# Side-chain swaps in a minibinder against a bacterial DUF2171 domain-containing protein

A valine on a strand of the target, a bacterial DUF2171 domain-containing protein, lay beneath three side chains of the starting 94-residue minibinder. It belonged to a nonpolar patch bordered by charged residues.

Target sequence: MHVPEDVHVGRVDHVEGKYLKLTKTDSDDACHHWVPLDWVEKVTDQGVFLNKNVEEFLWGRLDEEPKH

Starting binder sequence: SLYAREILRLLPLFRTPRERIVANIVLNALEAAENGESDETFNIIAEIALEILEDLREEAERAGDEEVREAAEITLELFRLEVRRVREIRRAQQ

This is the structural model for those sequences.
């Protein structure tokens, strides 16, 4: 039993191949992170929202620039 | 717009969970343009939609799913035209 949550993962730096690069400014560790594009629920002026929960985001994000 | 209307008629052809993720991103890109989101936001979601549509087309081609492959290809072409249309309108307003 859990309540769906909006995962606000900070601001988008840019689209980088098959990944979305996130800025350091609002990240939890002040580092760039990358997430697959199919994790994106929507992008608004308020930020990017994912179709993943916080745990899935933290465990699945990349801490280094992905390869092609 | 005529391009957006045609895209919306094609989205129901995307049926699997993976395909619905793609359809949702395309839909959100169309809504960003209509809702007056900033140029930065529109450019980001539009670029995401373009890339993931191309990915879906390639995935469908490899799987032999001609219906999805064709729907993705047509949607991709229409979406490129819609992005151009939106950018022209926004530039004219500046």
């Amino acid at each position: 039993m859990h309540v769906p949550e909006d995962v606000h993962v900070g601001r988008v730096d840019h689209v980088e191949g098959k990944y979305l690069k996130l800025t350091k400014t609002d990240s939890d560790d002040a580092c760039h992170h990358w997430v697959p594009l199919d994790w994106v629920e929507k992008v608004t002026d308020q930020g990017v929202f994912l179709n993943k929960n916080v745990e899935e985001f933290l465990w699945g994000r990349l801490d280094e620039e992905p390869k092609h | 717009s005529l391009y957006a209307r045609e895209i919306l008629r094609l989205l129901p052809l995307f049926r699997t969970p993976r395909e619905r993720i793609v359809a949702n991103i395309v839909l959100n890109a169309l809504e960003a343009a209509e809702n007056g989101e900033s140029d930065e936001t529109f450019n980001i979601i539009a670029e995401i939609a373009l890339e993931i549509l191309e990915d879906l087309r390639e995935e469908a081609e490899r799987a032999g799913d001609e219906e999805v492959r064709e729907a993705a290809e047509i949607t991709l072409e229409l979406f490129r035209l819609e992005v151009r249309r939106v950018r022209e309108i926004r530039r004219a307003q500046q």

The binder's third helix covered this valine, Val43, along with target Leu20, Leu37 and Val40. Its second helix ran beside target Asp38, Glu41 and Lys42, and the intervening loop met target Asp45. All structures were predicted, and every effect on binding came from a computed interface score rather than an experiment.

## 1. Glu40Tyr

Binder Glu40, in the third helix, had no steady target contact. The tyrosine candidate ranked lower than the start, which remained the current lead. It could not be placed confidently on the target, leaving the cause unclear.

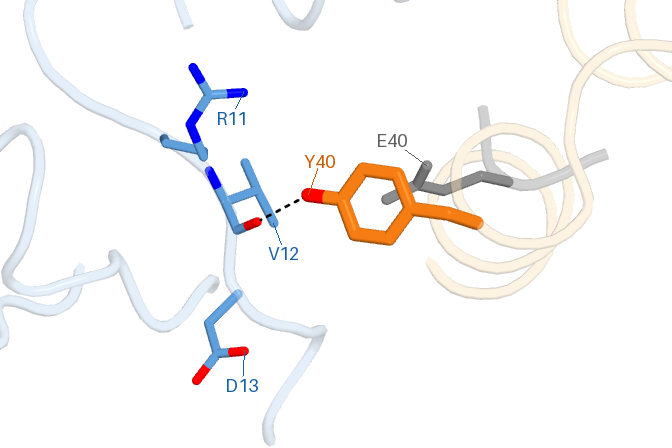
Glu40Tyr near target Arg11, Val12 and Asp13, with the old side chain gray, the new one orange and target residues blue. The close-ups each come from a single predicted structure, whose polar contacts are dashed; the text counts only contacts that most of the models share.

## 2. Asn24Lys

In the second helix, binder Asn24 hydrogen-bonded to the backbone and side chain of target Glu41. Computed binding was essentially unchanged, and the swap was not kept. Lysine formed a salt bridge with Glu41, perhaps offsetting the lost hydrogen bonds.

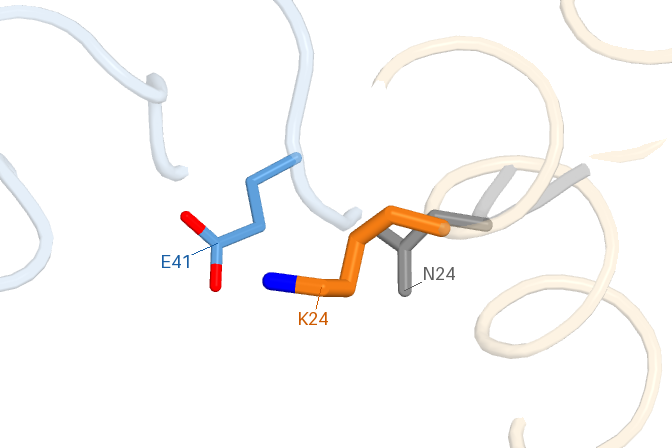
Asn24Lys beside target Glu41.

## 3. Thr41Asn and Ile52Gly

Along the third helix, binder Thr41 touched target Val43 and Thr44 and hydrogen-bonded to Asp45, while binder Ile52 rested against target Asp38. This candidate ranked far lower. No reliable pose emerged; lost packing or glycine's weak helix propensity could have contributed, but the swaps were not separated.

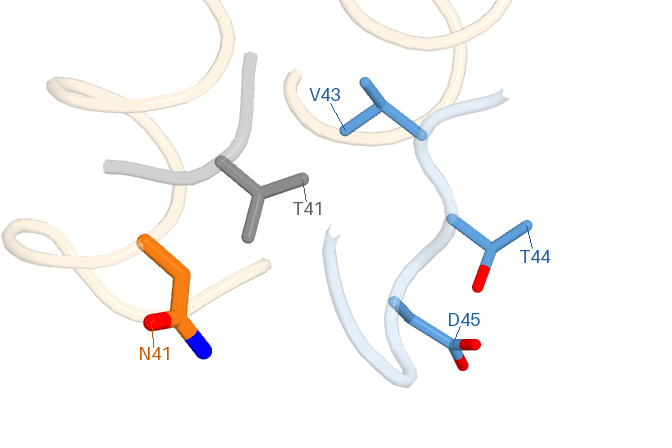
Thr41Asn with target Val43, Thr44 and Asp45.

## 4. Glu51Val

Binder Glu51, also in the third helix, formed a salt bridge with target Lys18 and touched Leu37. Valine was inferior by the score. Its placement was uncertain, although losing the charge and putting a beta-branched residue into a helix were plausible costs.

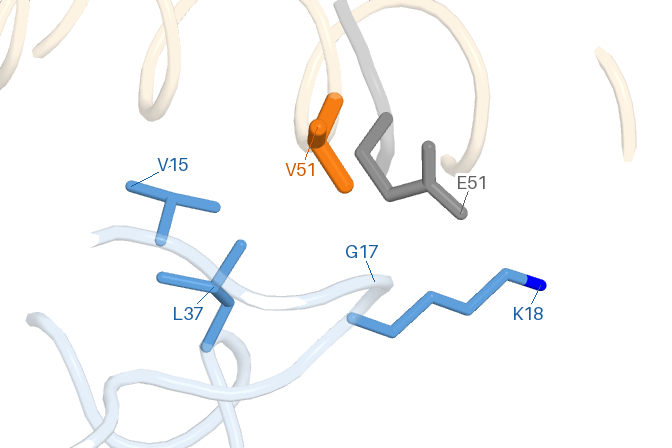
Glu51Val among target Val15, Gly17, Lys18 and Leu37.

## 5. Glu40Tyr and Ile45Ala

Binder Glu40 lacked a steady partner, whereas Ile45, further along the same helix, lay against target Val43. The pair ranked higher and became the current lead. Tyr40 hydrogen-bonded to the backbone of target Val12, and Ala45 still touched Val43. Since tyrosine alone had ranked lower, alanine made the difference in that background, possibly by letting the helix settle closer. Alanine was not tested alone.

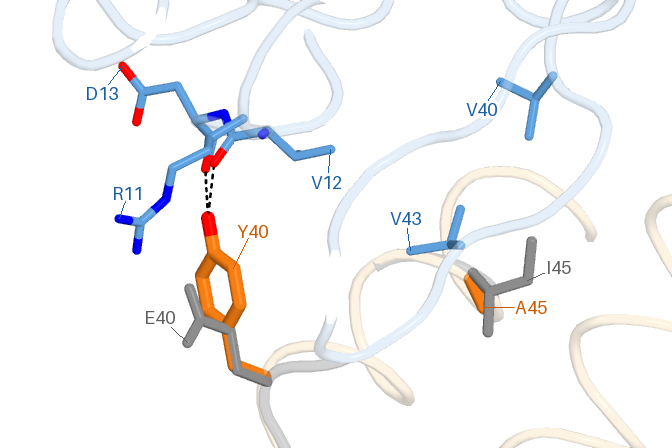
Ile45Ala and Glu40Tyr with target Arg11, Val12, Asp13, Val40 and Val43.

## 6. Ile52Leu

Binder Ile52 contacted only target Asp38. With leucine, computed binding went up, and the swap was carried forward. Leu52 reached target Leu37 as well, and binder Glu51 recovered a salt bridge with target Lys18 that the preceding lead had lacked. Branching farther from the backbone probably suited both the helix and this edge of the patch.

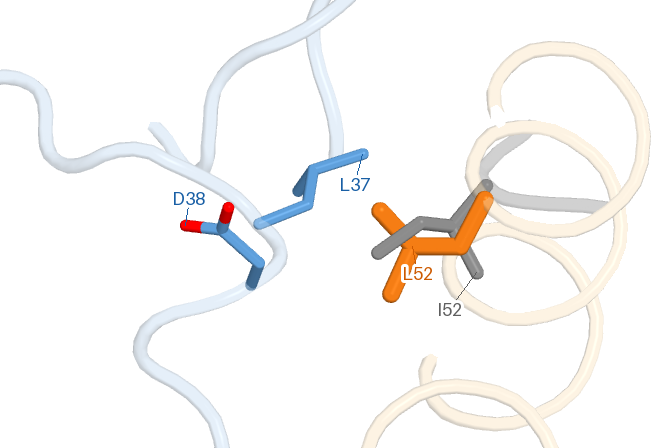
Ile52Leu beside target Leu37 and Asp38.

## 7. Glu51Thr

In the current lead, binder Glu51 paired with target Lys18 and leaned on Leu37. The threonine candidate was expected to be a weaker binder. It kept the Leu37 contact without the salt bridge, suggesting that a short, neutral side chain served less well here.

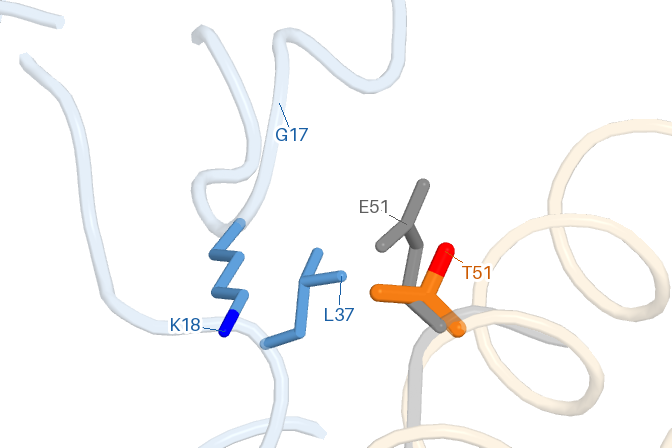
Glu51Thr near target Gly17, Lys18 and Leu37.

## 8. Ser38Asp

Ser38, in the binder's loop, hydrogen-bonded to target Asp45 through both backbone and side chain. Computed binding went down sharply. The binder adopted a different pose in which the new aspartate had no stable partner, plausibly because it was repelled by Asp45.

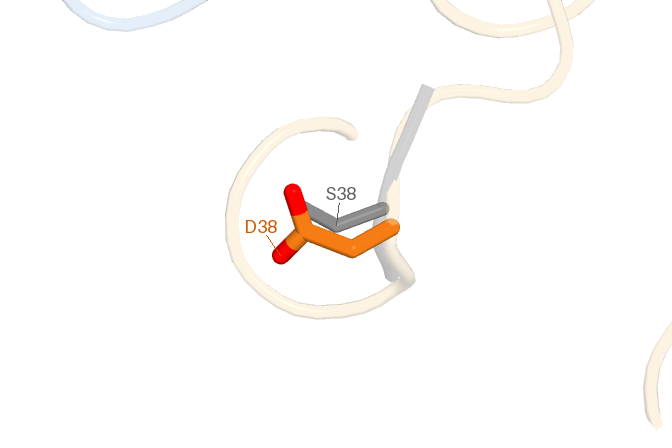
Ser38Asp, with the old binder laid onto the new pose and no target residue near enough to draw.

## 9. Ile48Tyr

From the middle of the third helix, binder Ile48 pressed against target Leu37 and Val40. Tyrosine was far inferior by the score. The complex could not be modelled with confidence, but a large ring bearing a hydroxyl may have fitted this nonpolar patch poorly.

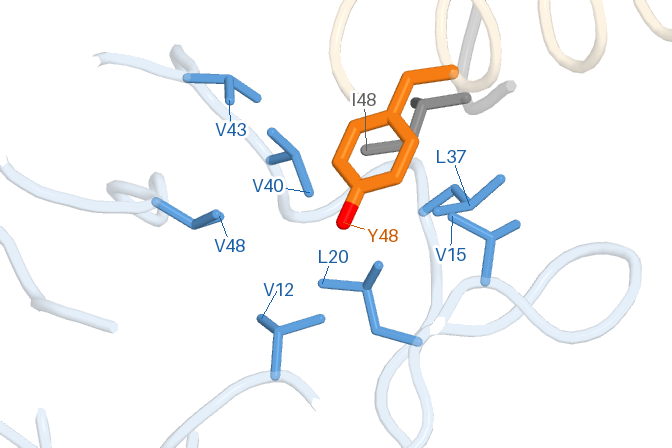
Ile48Tyr among target residues including Leu20, Leu37, Val40 and Val43.

## 10. Leu52Arg

Binder Leu52 sat against target Leu37 and Asp38. The arginine candidate ranked lower. Arg52 kept both contacts and added a salt bridge with Asp38, but binder Ile21 lost its contact with that aspartate, and binder Glu51 its bridge to target Lys18. The new charge pair apparently did not repay these losses.

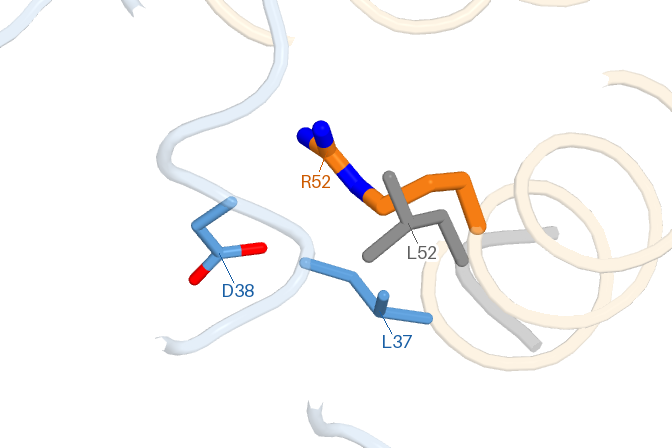
Leu52Arg beside target Leu37 and Asp38.

## 11. Ile48Phe

This swap replaced binder Ile48, which touched target Leu37 and Val40, with a purely nonpolar ring. A much weaker binder was predicted. Phenylalanine additionally reached target Val15, Leu20 and Val43, yet the hydrogen bond from binder Tyr40 and the salt bridge from binder Glu51 disappeared. Its bulk may have disturbed the seating of the helix, so touching more residues need not mean a better fit.

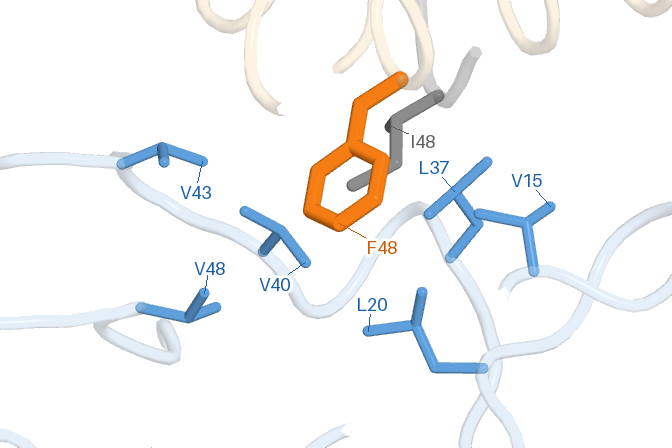
Ile48Phe among target residues including Val15, Leu20, Leu37, Val40 and Val43.

## 12. Ala45Leu

The methyl group of binder Ala45 met target Val43. Leucine ranked far lower. It still touched Val43, but binder Asn28 lost contact with target Lys42 and moved its hydrogen bond from the backbone of Val43 to that of Glu41. As with the original isoleucine, a large side chain probably had too little room.

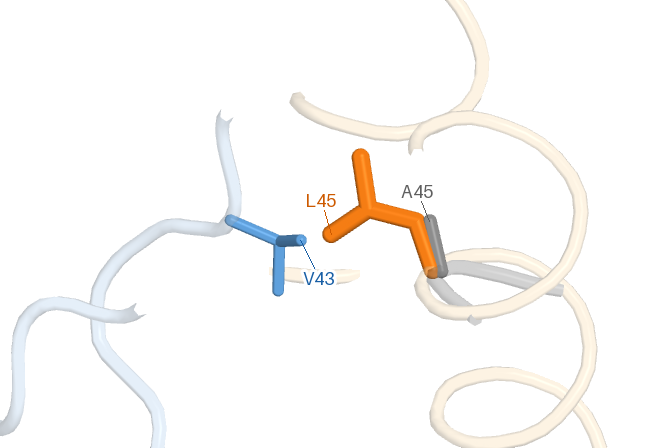
Ala45Leu against target Val43.

## 13. Glu51Ile

Binder Glu51, the partner of target Lys18 and Leu37, was exchanged for isoleucine. Computed binding went down. Only the Leu37 contact remained. Valine, threonine and isoleucine are all uncharged and beta-branched, so lost charge attraction and less favorable helix geometry both remained possible explanations.

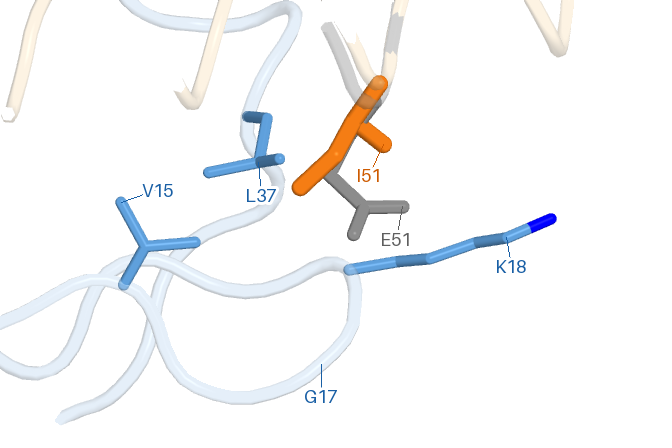
Glu51Ile with target Val15, Gly17, Lys18 and Leu37.

## 14. Ile25Asn

Ile25, in the binder's second helix, only grazed target Val40. Asparagine was superior by the score and joined Tyr40, Ala45 and Leu52 in the current lead. It hydrogen-bonded to the Val40 backbone, while binder Asn28 switched from the backbone of target Val43 to that of Glu41. Pairing an amide with exposed backbone seemingly outweighed the loss of binder Thr41's bonds to the backbone of target Thr44 and Asp45.

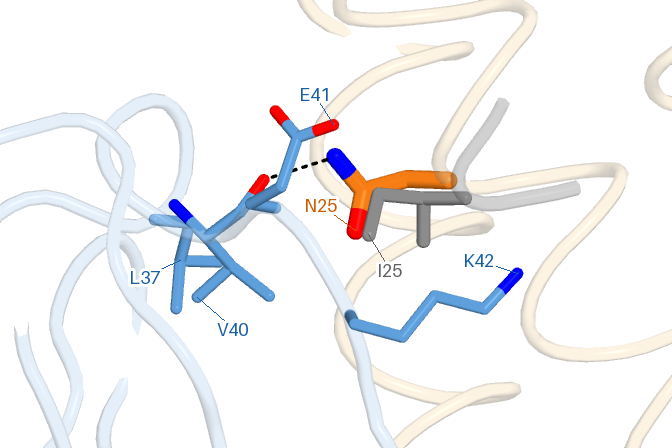
Ile25Asn near target Leu37, Val40, Glu41 and Lys42.

## 15. Thr41Asn and Ile48Val

Binder Thr41 engaged target Val43, Thr44 and Asp45, while binder Ile48 now covered target Leu20, Leu37 and Val40. Together the swaps ranked far lower. No dependable arrangement was found. Either could have thinned the nonpolar packing, and neither was tested alone.

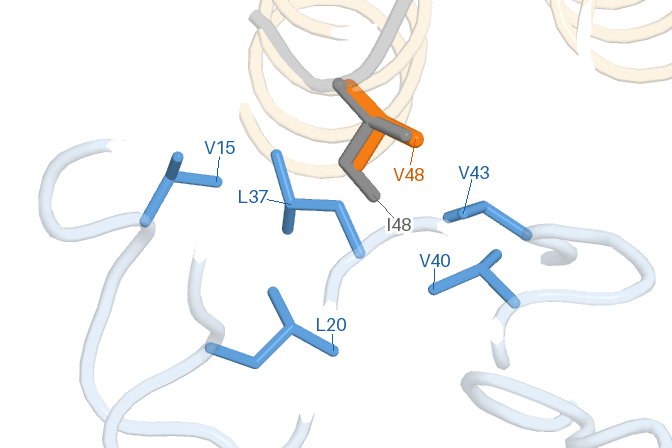
Ile48Val among target Val15, Leu20, Leu37, Val40 and Val43.

## 16. Glu47Val and Ile48Met

On the binder's third helix, Glu47 touched target Val15, and Ile48 touched target Leu20, Leu37 and Val40. This candidate was expected to bind much more weakly. Those contacts persisted and methionine added target Val43, but binder Asn25, Ile44 and Leu52 lost their respective contacts with target Val40, His14 and Asp38. Either swap might have shifted the interface.

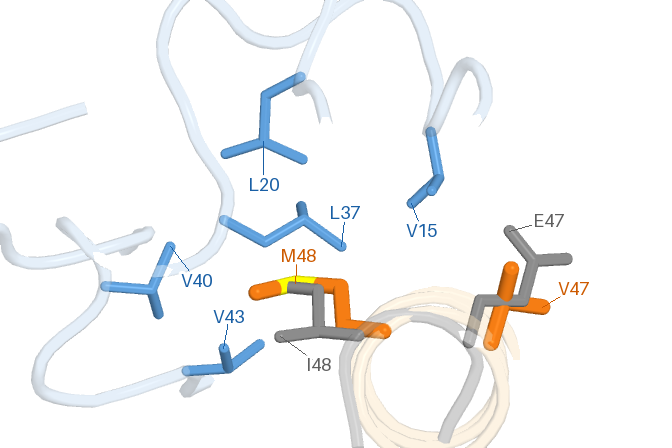
Ile48Met and Glu47Val with target Val15, Leu20, Leu37, Val40 and Val43.

## 17. Asn28His

From the second helix, binder Asn28 hydrogen-bonded to the backbone of target Glu41 and lay against Lys42. Histidine was markedly inferior by the score. It kept the Lys42 contact but not the hydrogen bond, and binder Ala45 parted from target Val43. The ring probably could not reproduce the smaller amide's fit against the strand.

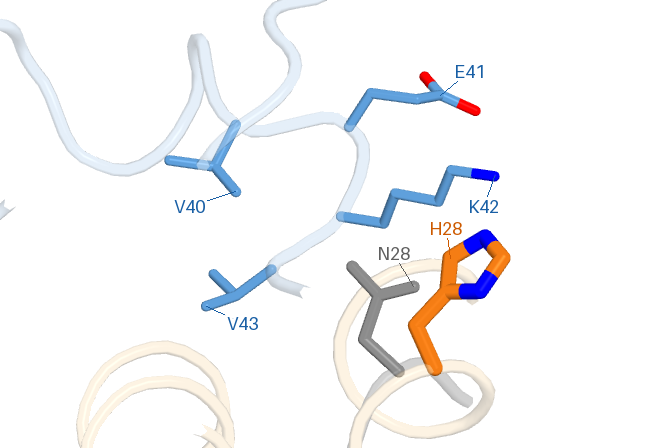
Asn28His beside target Val40, Glu41, Lys42 and Val43.

## 18. Ile44Val

Binder Ile44, in the third helix, contacted target His14 and Val43. Shortening it by one carbon sent computed binding steeply down. Valine touched target Val12 and Val43, while binder Glu37 and Asp55 lost packing against target Thr44 and Lys18, respectively. Looser filling of the patch was a possible cause, though the contacts did not explain the size of the drop.

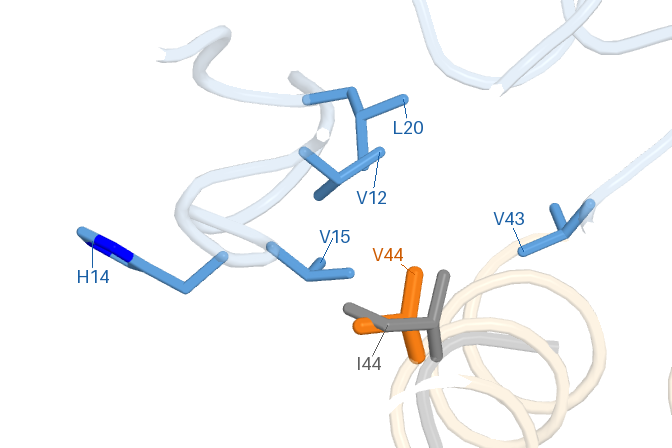
Ile44Val among target Val12, His14, Val15, Leu20 and Val43.

## The best design and what the target favored

Candidate 14 was the best overall. Carrying Ile25Asn, Glu40Tyr, Ile45Ala and Ile52Leu, it ranked far higher than the start and had a confidently predicted interface.

Final binder sequence: SLYAREILRLLPLFRTPRERIVANNVLNALEAAENGESDYTFNIAAEIALELLEDLREEAERAGDEEVREAAEITLELFRLEVRRVREIRRAQQ

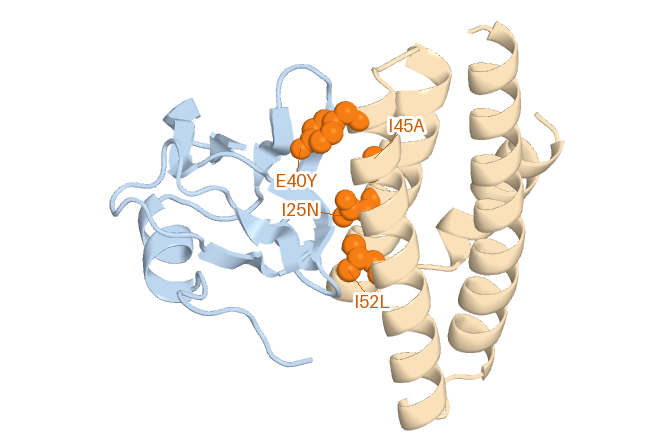
The final complex, with the target pale blue, the binder pale orange and side chains that differ from the start as orange spheres.

The predictions favored closely sized aliphatic side chains over the target's nonpolar patch: isoleucine at binder positions 44 and 48, alanine at 45 and leucine at 52. Around these, they favored hydrogen bonds to the target backbone, from binder Asn25 to Val40, from Asn28 to Glu41 and, when accompanied by Ala45, from Tyr40 to Val12.

At the rim, the preferred design kept neutral binder Ser38 and Thr41 against target Asp45, and acidic binder Glu51 and Asp55 near target Lys18, although only Asp55 formed that salt bridge in the final model. The predictions disfavored aromatic rings at binder position 48, bulk at 45, shortening at 44, histidine at 28, negative charge at 38, uncharged beta-branched residues at 51 and arginine at 52.